# Editing a nanobody against a bacterial acylphosphatase

The target, a bacterial acylphosphatase: MTVRWLVRGRVQGVGFRYFVIRRAQAVGLAGWARNLPDGGVEVVARGTDDQLAALENALRVGPPRAEVTGVERQEVPDDPTLPKSFDIR

The starting nanobody, numbered sequentially rather than by an antibody scheme: EVQLVESGGGLVQPGGSLRLSCAASGGTFSSDDMGWFRQAPGKEREFVAAIDLGDGSTAYADSVKGRFTISADNSKNTAYLQMNSLKPEDTAVYYCAKDRNRRNDDWGQGTLVTVSS

The predicted pose of the binder on its target:
Amino acid sequence: MTVRWLVRGRVQGVGFRYFVIRRAQAVGLAGWARNLPDGGVEVVARGTDDQLAALENALRVGPPRAEVTGVERQEVPDDPTLPKSFDIR
Amino acid sequence: EVQLVESGGGLVQPGGSLRLSCAASGGTFSSDDMGWFRQAPGKEREFVAAIDLGDGSTAYADSVKGRFTISADNSKNTAYLQMNSLKPEDTAVYYCAKDRNRRNDDWGQGTLVTVSS
């Protein structure tokens, strides 16, 4: 299953994408995270429901310097071009 | 603000090793995460490795996993990237960065690694 999250708040410039990749690789997710021009962070991941739930819980918390105000979840079609592991774009 | 300066690049044969260093200038690392990125000629910058300076947890790009090791010594304000079993496709300018790259305005000059037969 592939899920897209939009993470909102004070989430850029605070180590958020590094936090995401460490958590995603720890649970075995494939995908990527990137900064958006509007100040949010986009996270796309493919894995099992349990792996995706673990990452989503981490996104709602964020690293210590982040202030997450919202996490929007959207199931999306599987994308065969996703990397084999987790990347930062 | 803290400046990060990369060093340790050079020319090495395939199968060789290099150790890159990332030194903080004008301050300390702090507890923030840091990462290594690289950019080969004519290609986009790609992620290589990251480390949490607080608990030491790491992440690696799939292309370098098992060959590269990221580490840090906070007492010396220095992070390292040990690169083993180097391949020609590892040829790139290597950059270290904290998560301050909302844009590309804070990238330094990097350190060039050339792996050639």

All structures and binding effects described here come from computation, and none was measured in a laboratory.

1. D52Y+D99V scores far below the starting design. Originally, the binder's D52 in CDR2 pairs with target R22, while its D99 in CDR3 forms a salt bridge with target R17 and hydrogen bonds to the backbone of target G15 and F16. Both edits remove a negative charge facing an arginine, and the mutant has no reliable docked position. Either could be responsible.

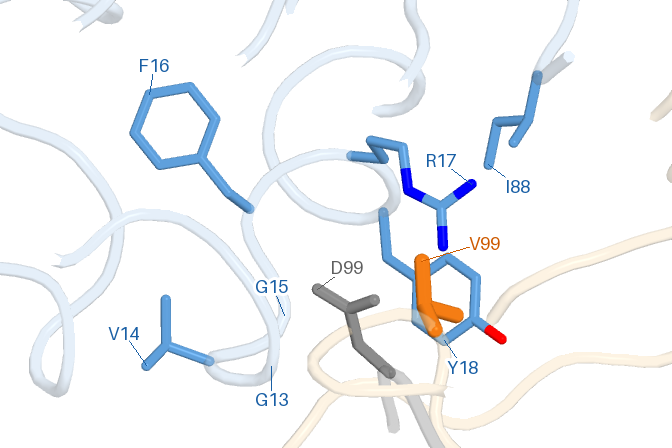
D99V, laid onto the earlier pose near target G15, F16, R17 and Y18, with the old side chain gray, the new one orange and target residues blue. These views use one predicted model apiece and draw its polar contacts as dashes; the text goes by what most predictions agree on, which may be fewer bonds.

2. S30T+D33N+R102K scores level with the starting design. In CDR1, T30 gains a hydrogen bond to the backbone of target G13, and N33 trades a salt bridge with target R22 for a hydrogen bond. In CDR3, K102 still reaches target Q12, now through a backbone bond. The charge at binder position 33 looks dispensable.

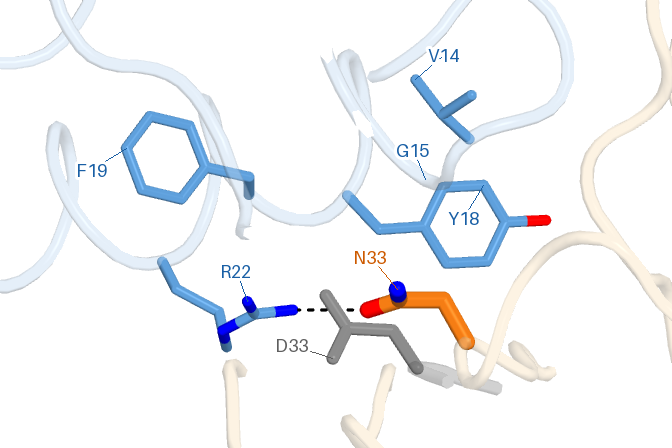
D33N beside target G15, Y18 and R22.

3. D32Y+R103G also leaves predicted binding about where it was. The binder's Y32 gives up the salt bridge to target R65, while G103 only grazes the target. Elsewhere, binder D105 picks up a salt bridge with target R17, so gains and losses may cancel.

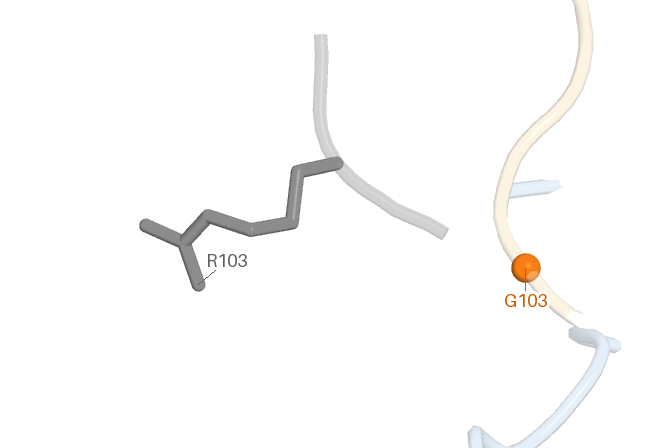
R103G, with the old binder laid onto the new pose and no target residue close enough to draw.

4. R100S makes no appreciable difference to predicted binding. Neither arginine nor serine at this CDR3 position holds a steady contact with the target. The starting design remains the running best.

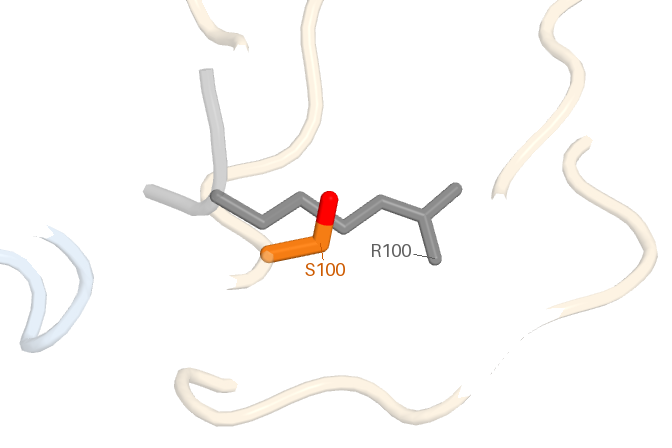
R100S, with no target residue near enough to show.

5. R100S+N101P+R103G scores above the starting design and becomes the running best. The binder's S100 and P101 brush target G13, G103 makes a backbone hydrogen bond with target N35, and D105 pairs with target R17. Shedding arginines may suit this positively charged surface, and proline may steady CDR3. R100S did nothing alone, but the other edits are not isolated, so the credit belongs to the combination.

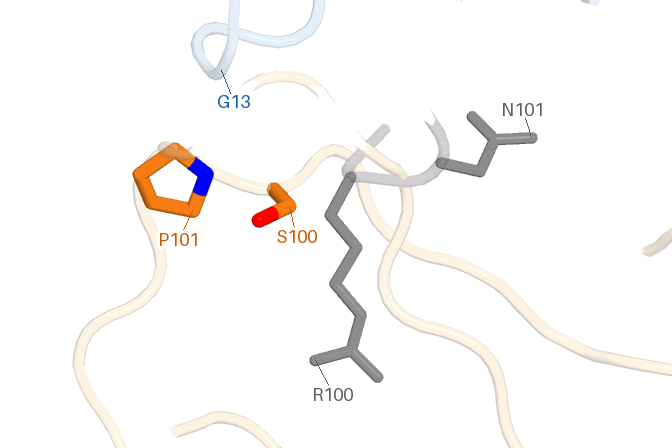
N101P and R100S near target G13, with the old binder laid onto the new pose.

6. R102G scores about the same as the running best and is not kept. The binder's R102 has no steady contact at this stage. Glycine adds a backbone hydrogen bond to target Q12, but the neighboring G103 loses its bond to target N35.

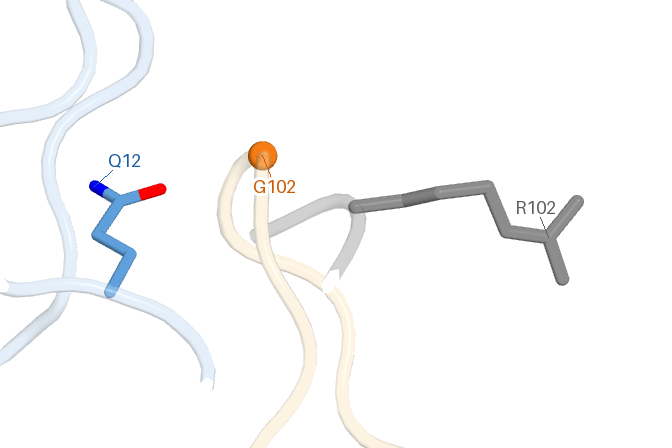
R102G near target Q12, with the old binder laid onto the new pose.

7. A50L+D99Q is predicted to impair binding severely. In the running best, binder A50 in CDR2 lies against target Y18, and binder D99 links target R17 with the G15 backbone. The mutant cannot be placed on the target with any certainty. Leucine may crowd the tyrosine, and glutamine cannot form a salt bridge, but these effects are not separated.

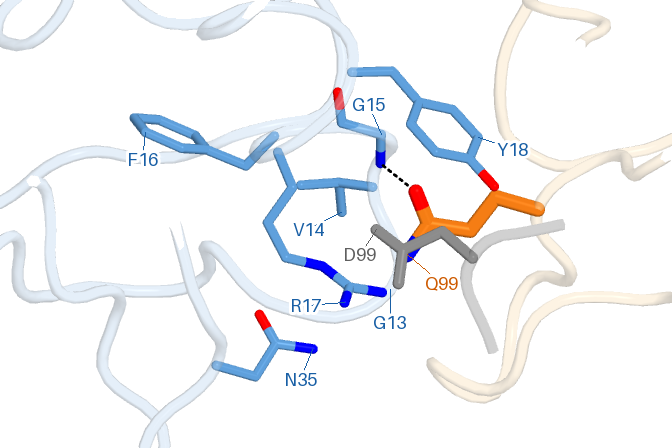
D99Q among target G15, F16, R17 and Y18.

8. With D33Y, predicted binding is essentially unchanged. The new ring rests against target G15 and Y18, while the salt bridges from binder positions 33 and 52 to target R22 both disappear. Packing seems able to stand in for charge pairing here, though the edit is not carried forward.

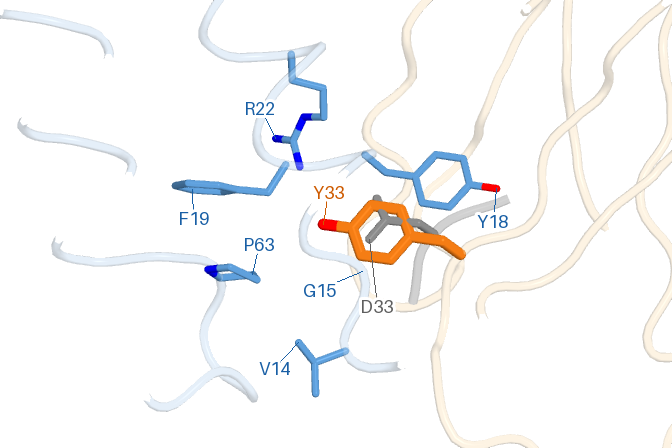
D33Y beside target G15, Y18 and R22.

9. D99Y scores below the running best. Tyrosine touches target G13 and hydrogen bonds to its backbone, but loses the aspartate's links to target G15, R17 and Y18. This single edit suggests that the site prefers a compact carboxylate, which can accept a backbone hydrogen bond while pairing with arginine.

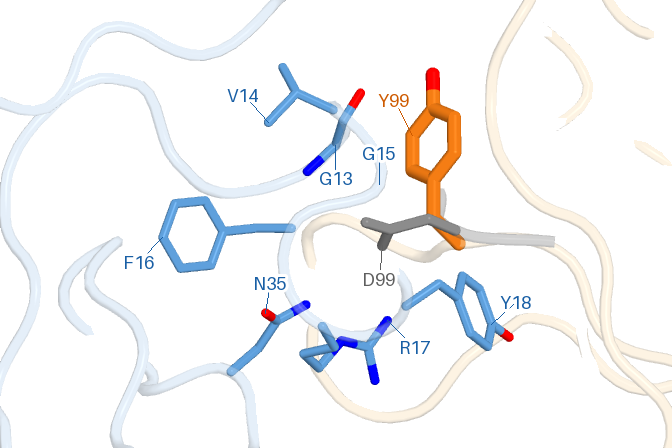
D99Y among target G13, G15, R17 and Y18.

10. D99I is predicted to weaken binding sharply. No dependable complex emerges. Isoleucine's side chain can neither pair with target R17 nor hydrogen bond to the G15 backbone, which probably makes it a poor fit for this polar site.

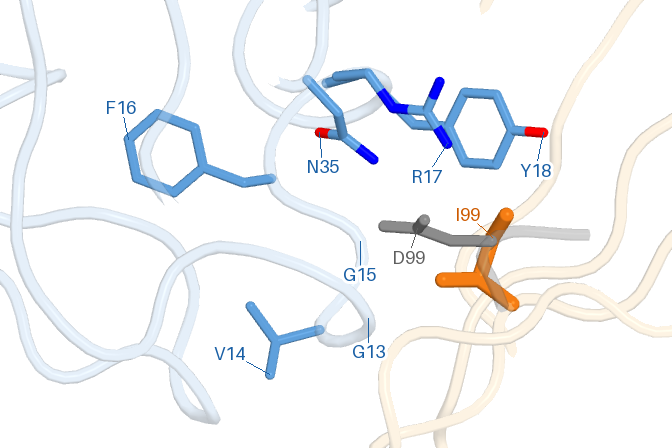
D99I near target G15, F16, R17 and Y18.

11. For S100T+P101Q+G103V, the prediction is weaker binding. The binder's Q101 gains a backbone hydrogen bond with target R17 and T100 makes only glancing contact, while V103 loses glycine's bond to target N35. Proline and glycine may favor a useful CDR3 shape, although no single edit can be blamed.

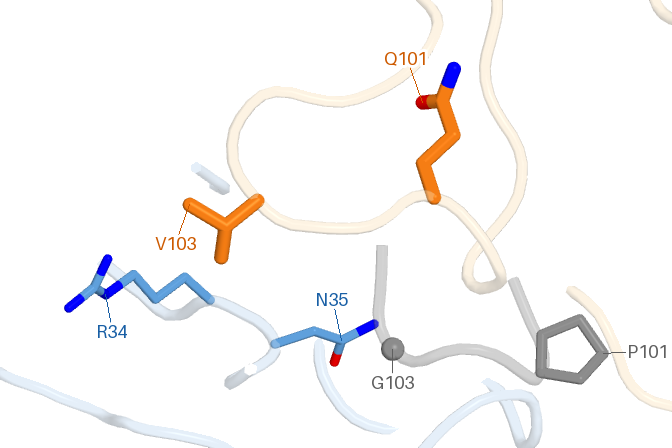
G103V and P101Q near target R34 and N35, with the old binder laid onto the new pose.

12. S31G+D33V is predicted to improve binding and becomes the running best. The binder's G31 swaps serine's contact with target V14 for a backbone hydrogen bond to target R65. Its V33 stays against target Y18, though positions 33 and 52 lose their salt bridges to target R22. In the binder's framework, F47 gains contact with target Y18 and a backbone bond to target D87, and K65 bonds to target Q25. A more hydrophobic seat for Y18 plausibly helps, but the two edits share the credit.

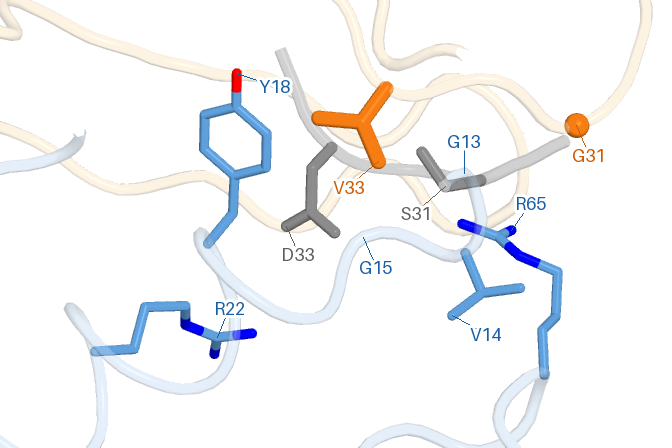
D33V and S31G near target V14, Y18, R22 and R65.

13. G31D scores on a par with the running best. Aspartate keeps the backbone hydrogen bond to target R65 and also leans against that residue, without forming a salt bridge. The binder retains G31.

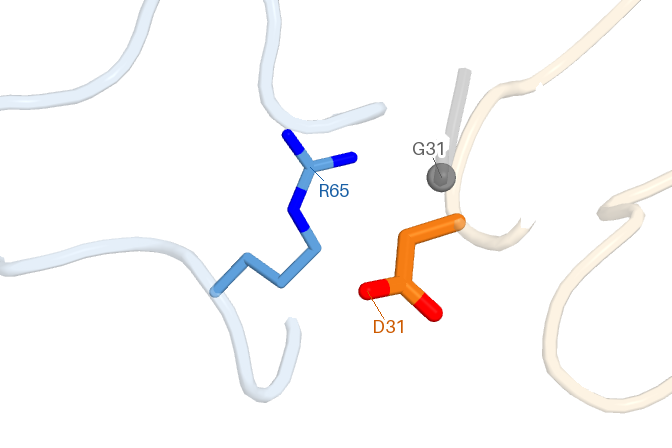
G31D next to target R65.

14. S100L scores below the running best. The binder's serine lightly touches target Q12, G13 and N35, while leucine has no lasting contact. Such faint contacts do not explain the drop, and size alone is an unlikely answer, since arginine and serine scored alike here earlier.

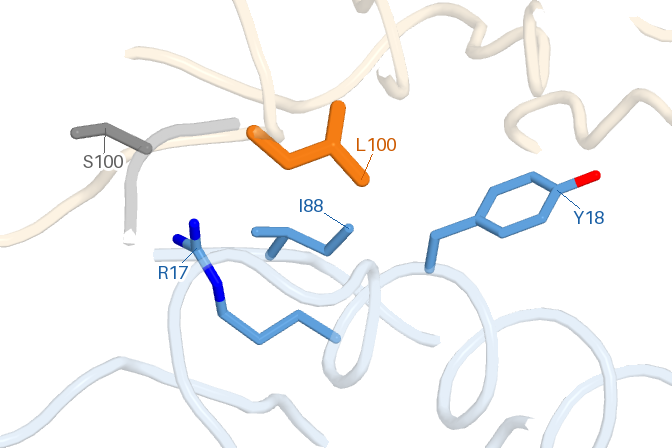
S100L with target R17, Y18 and I88, the old binder laid onto the new pose.

15. V33I+D99G+R102G falls far below the running best. The binder's I33 still meets target Y18, but G99 loses the R17 salt bridge and G15 hydrogen bond to the target. The nanobody shifts, and its F47 leaves target Y18 and D87. Losing D99 is the likeliest cause, given the single edits there and the earlier tolerance of R102G.

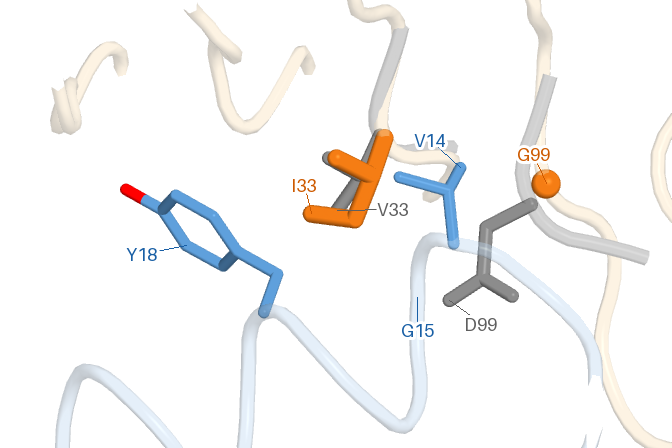
D99G and V33I near target V14, G15 and Y18, with the old binder laid onto the new pose.

16. S57T scores above the running best and replaces it. Serine at this CDR2 position only skims target R22, whereas threonine packs against it. The added methyl group probably supplies a snugger fit along the arginine's long side chain.

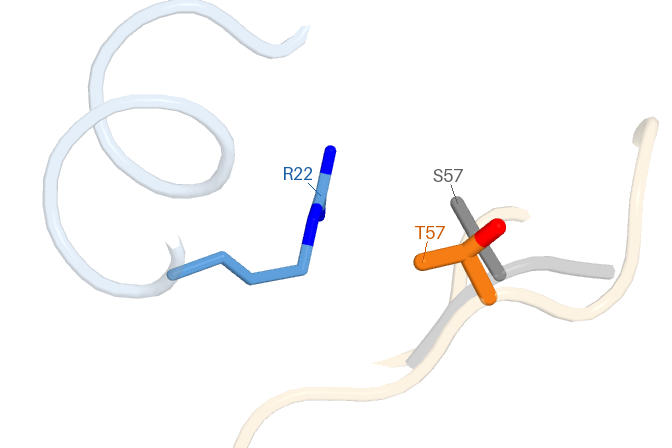
S57T beside target R22.

17. A50P+T57I+D99E is predicted to impair binding. The binder's E99 keeps the salt bridge to target R17 and hydrogen bonds to the backbone of target G13, V14 and G15. But the nanobody shifts: position 50 moves from target Y18 to R22, position 57 moves from target R22 to R23, and F47 loses target Y18, D87 and I88. The extra hydrogen bonds apparently cannot offset the disturbed packing, and any of the edits could be the cause.

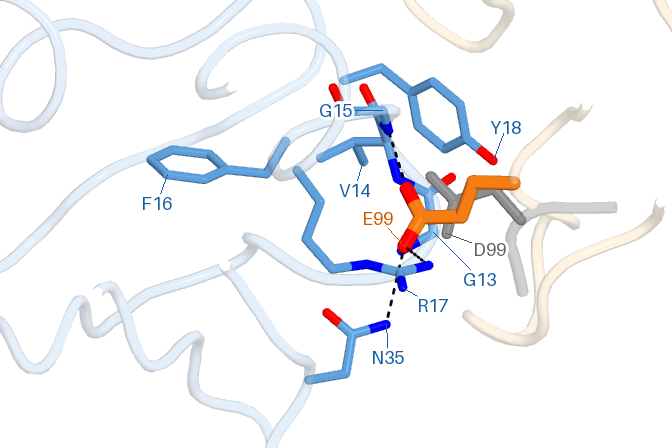
D99E among target G13, V14, G15, R17 and N35.

18. R102S leaves predicted binding much the same and is not kept. Arginine and serine both make only slight contact with target Q12, consistent with a binder position that asks little of its side chain.

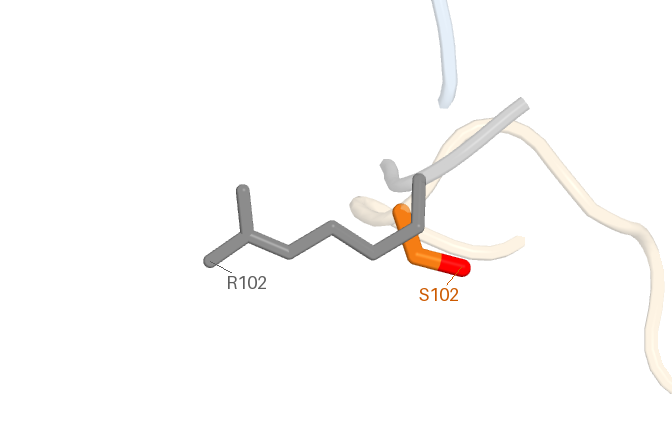
R102S, with no target residue close enough to draw.

19. D32A is predicted to improve binding and is kept. By now the binder's D32 only grazes target R65, and alanine has no steady contact. The contacts at this position do not explain the gain.

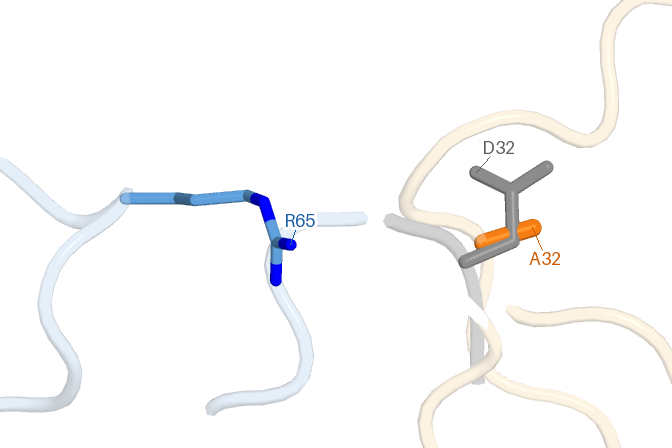
D32A near target R65.

The best design overall carries S31G+D32A+D33V+S57T+R100S+N101P+R103G. It scores far above the starting design, and its interface is predicted with confidence.

Its sequence: EVQLVESGGGLVQPGGSLRLSCAASGGTFSGAVMGWFRQAPGKEREFVAAIDLGDGTTAYADSVKGRFTISADNSKNTAYLQMNSLKPEDTAVYYCAKDSPRGNDDWGQGTLVTVSS

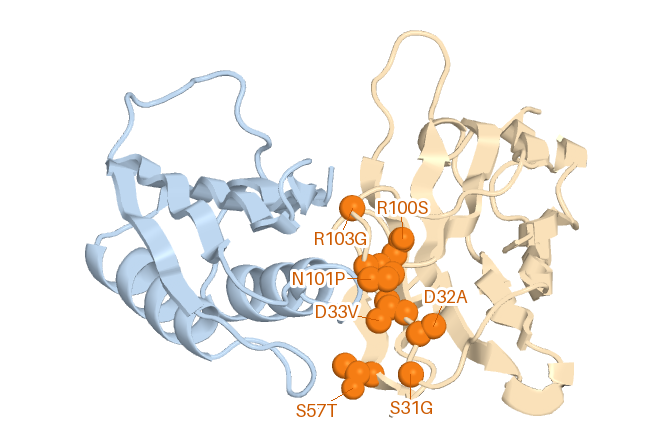
The final complex, with the target pale blue, the binder pale orange and side chains that differ from the start as orange spheres.

Above all, the predictions favor an aspartate at binder position 99, pairing with target R17, bonding to the target's G15 backbone and touching its G13 and Y18. Every mutant that replaces it scores lower, including two that change nothing else. Binder D105 also pairs with target R17, and binder D52 ends up paired with target R65.

Around that anchor, the predictions favor hydrophobic packing. The binder's V33, F47 and A50 surround target Y18, its F47 also meets target I21, and its F37 and F47 cover target I88. Target R22 is served by packing from binder T57 and A59, with no salt bridge needed. The binder's framework Y60 and K65 hydrogen bond to target Q25.

In CDR3, the favored combination is S100, P101 and G103, with proline against target G13 and glycine making a backbone bond to target Q12. Binder position 102 tolerates several residues, and CDR1 fares best with the small G31 and A32. The predictions argue against replacing the binder's D99, placing leucine at its position 100, or making combined edits that pull its F47 away from target Y18, D87 and I88.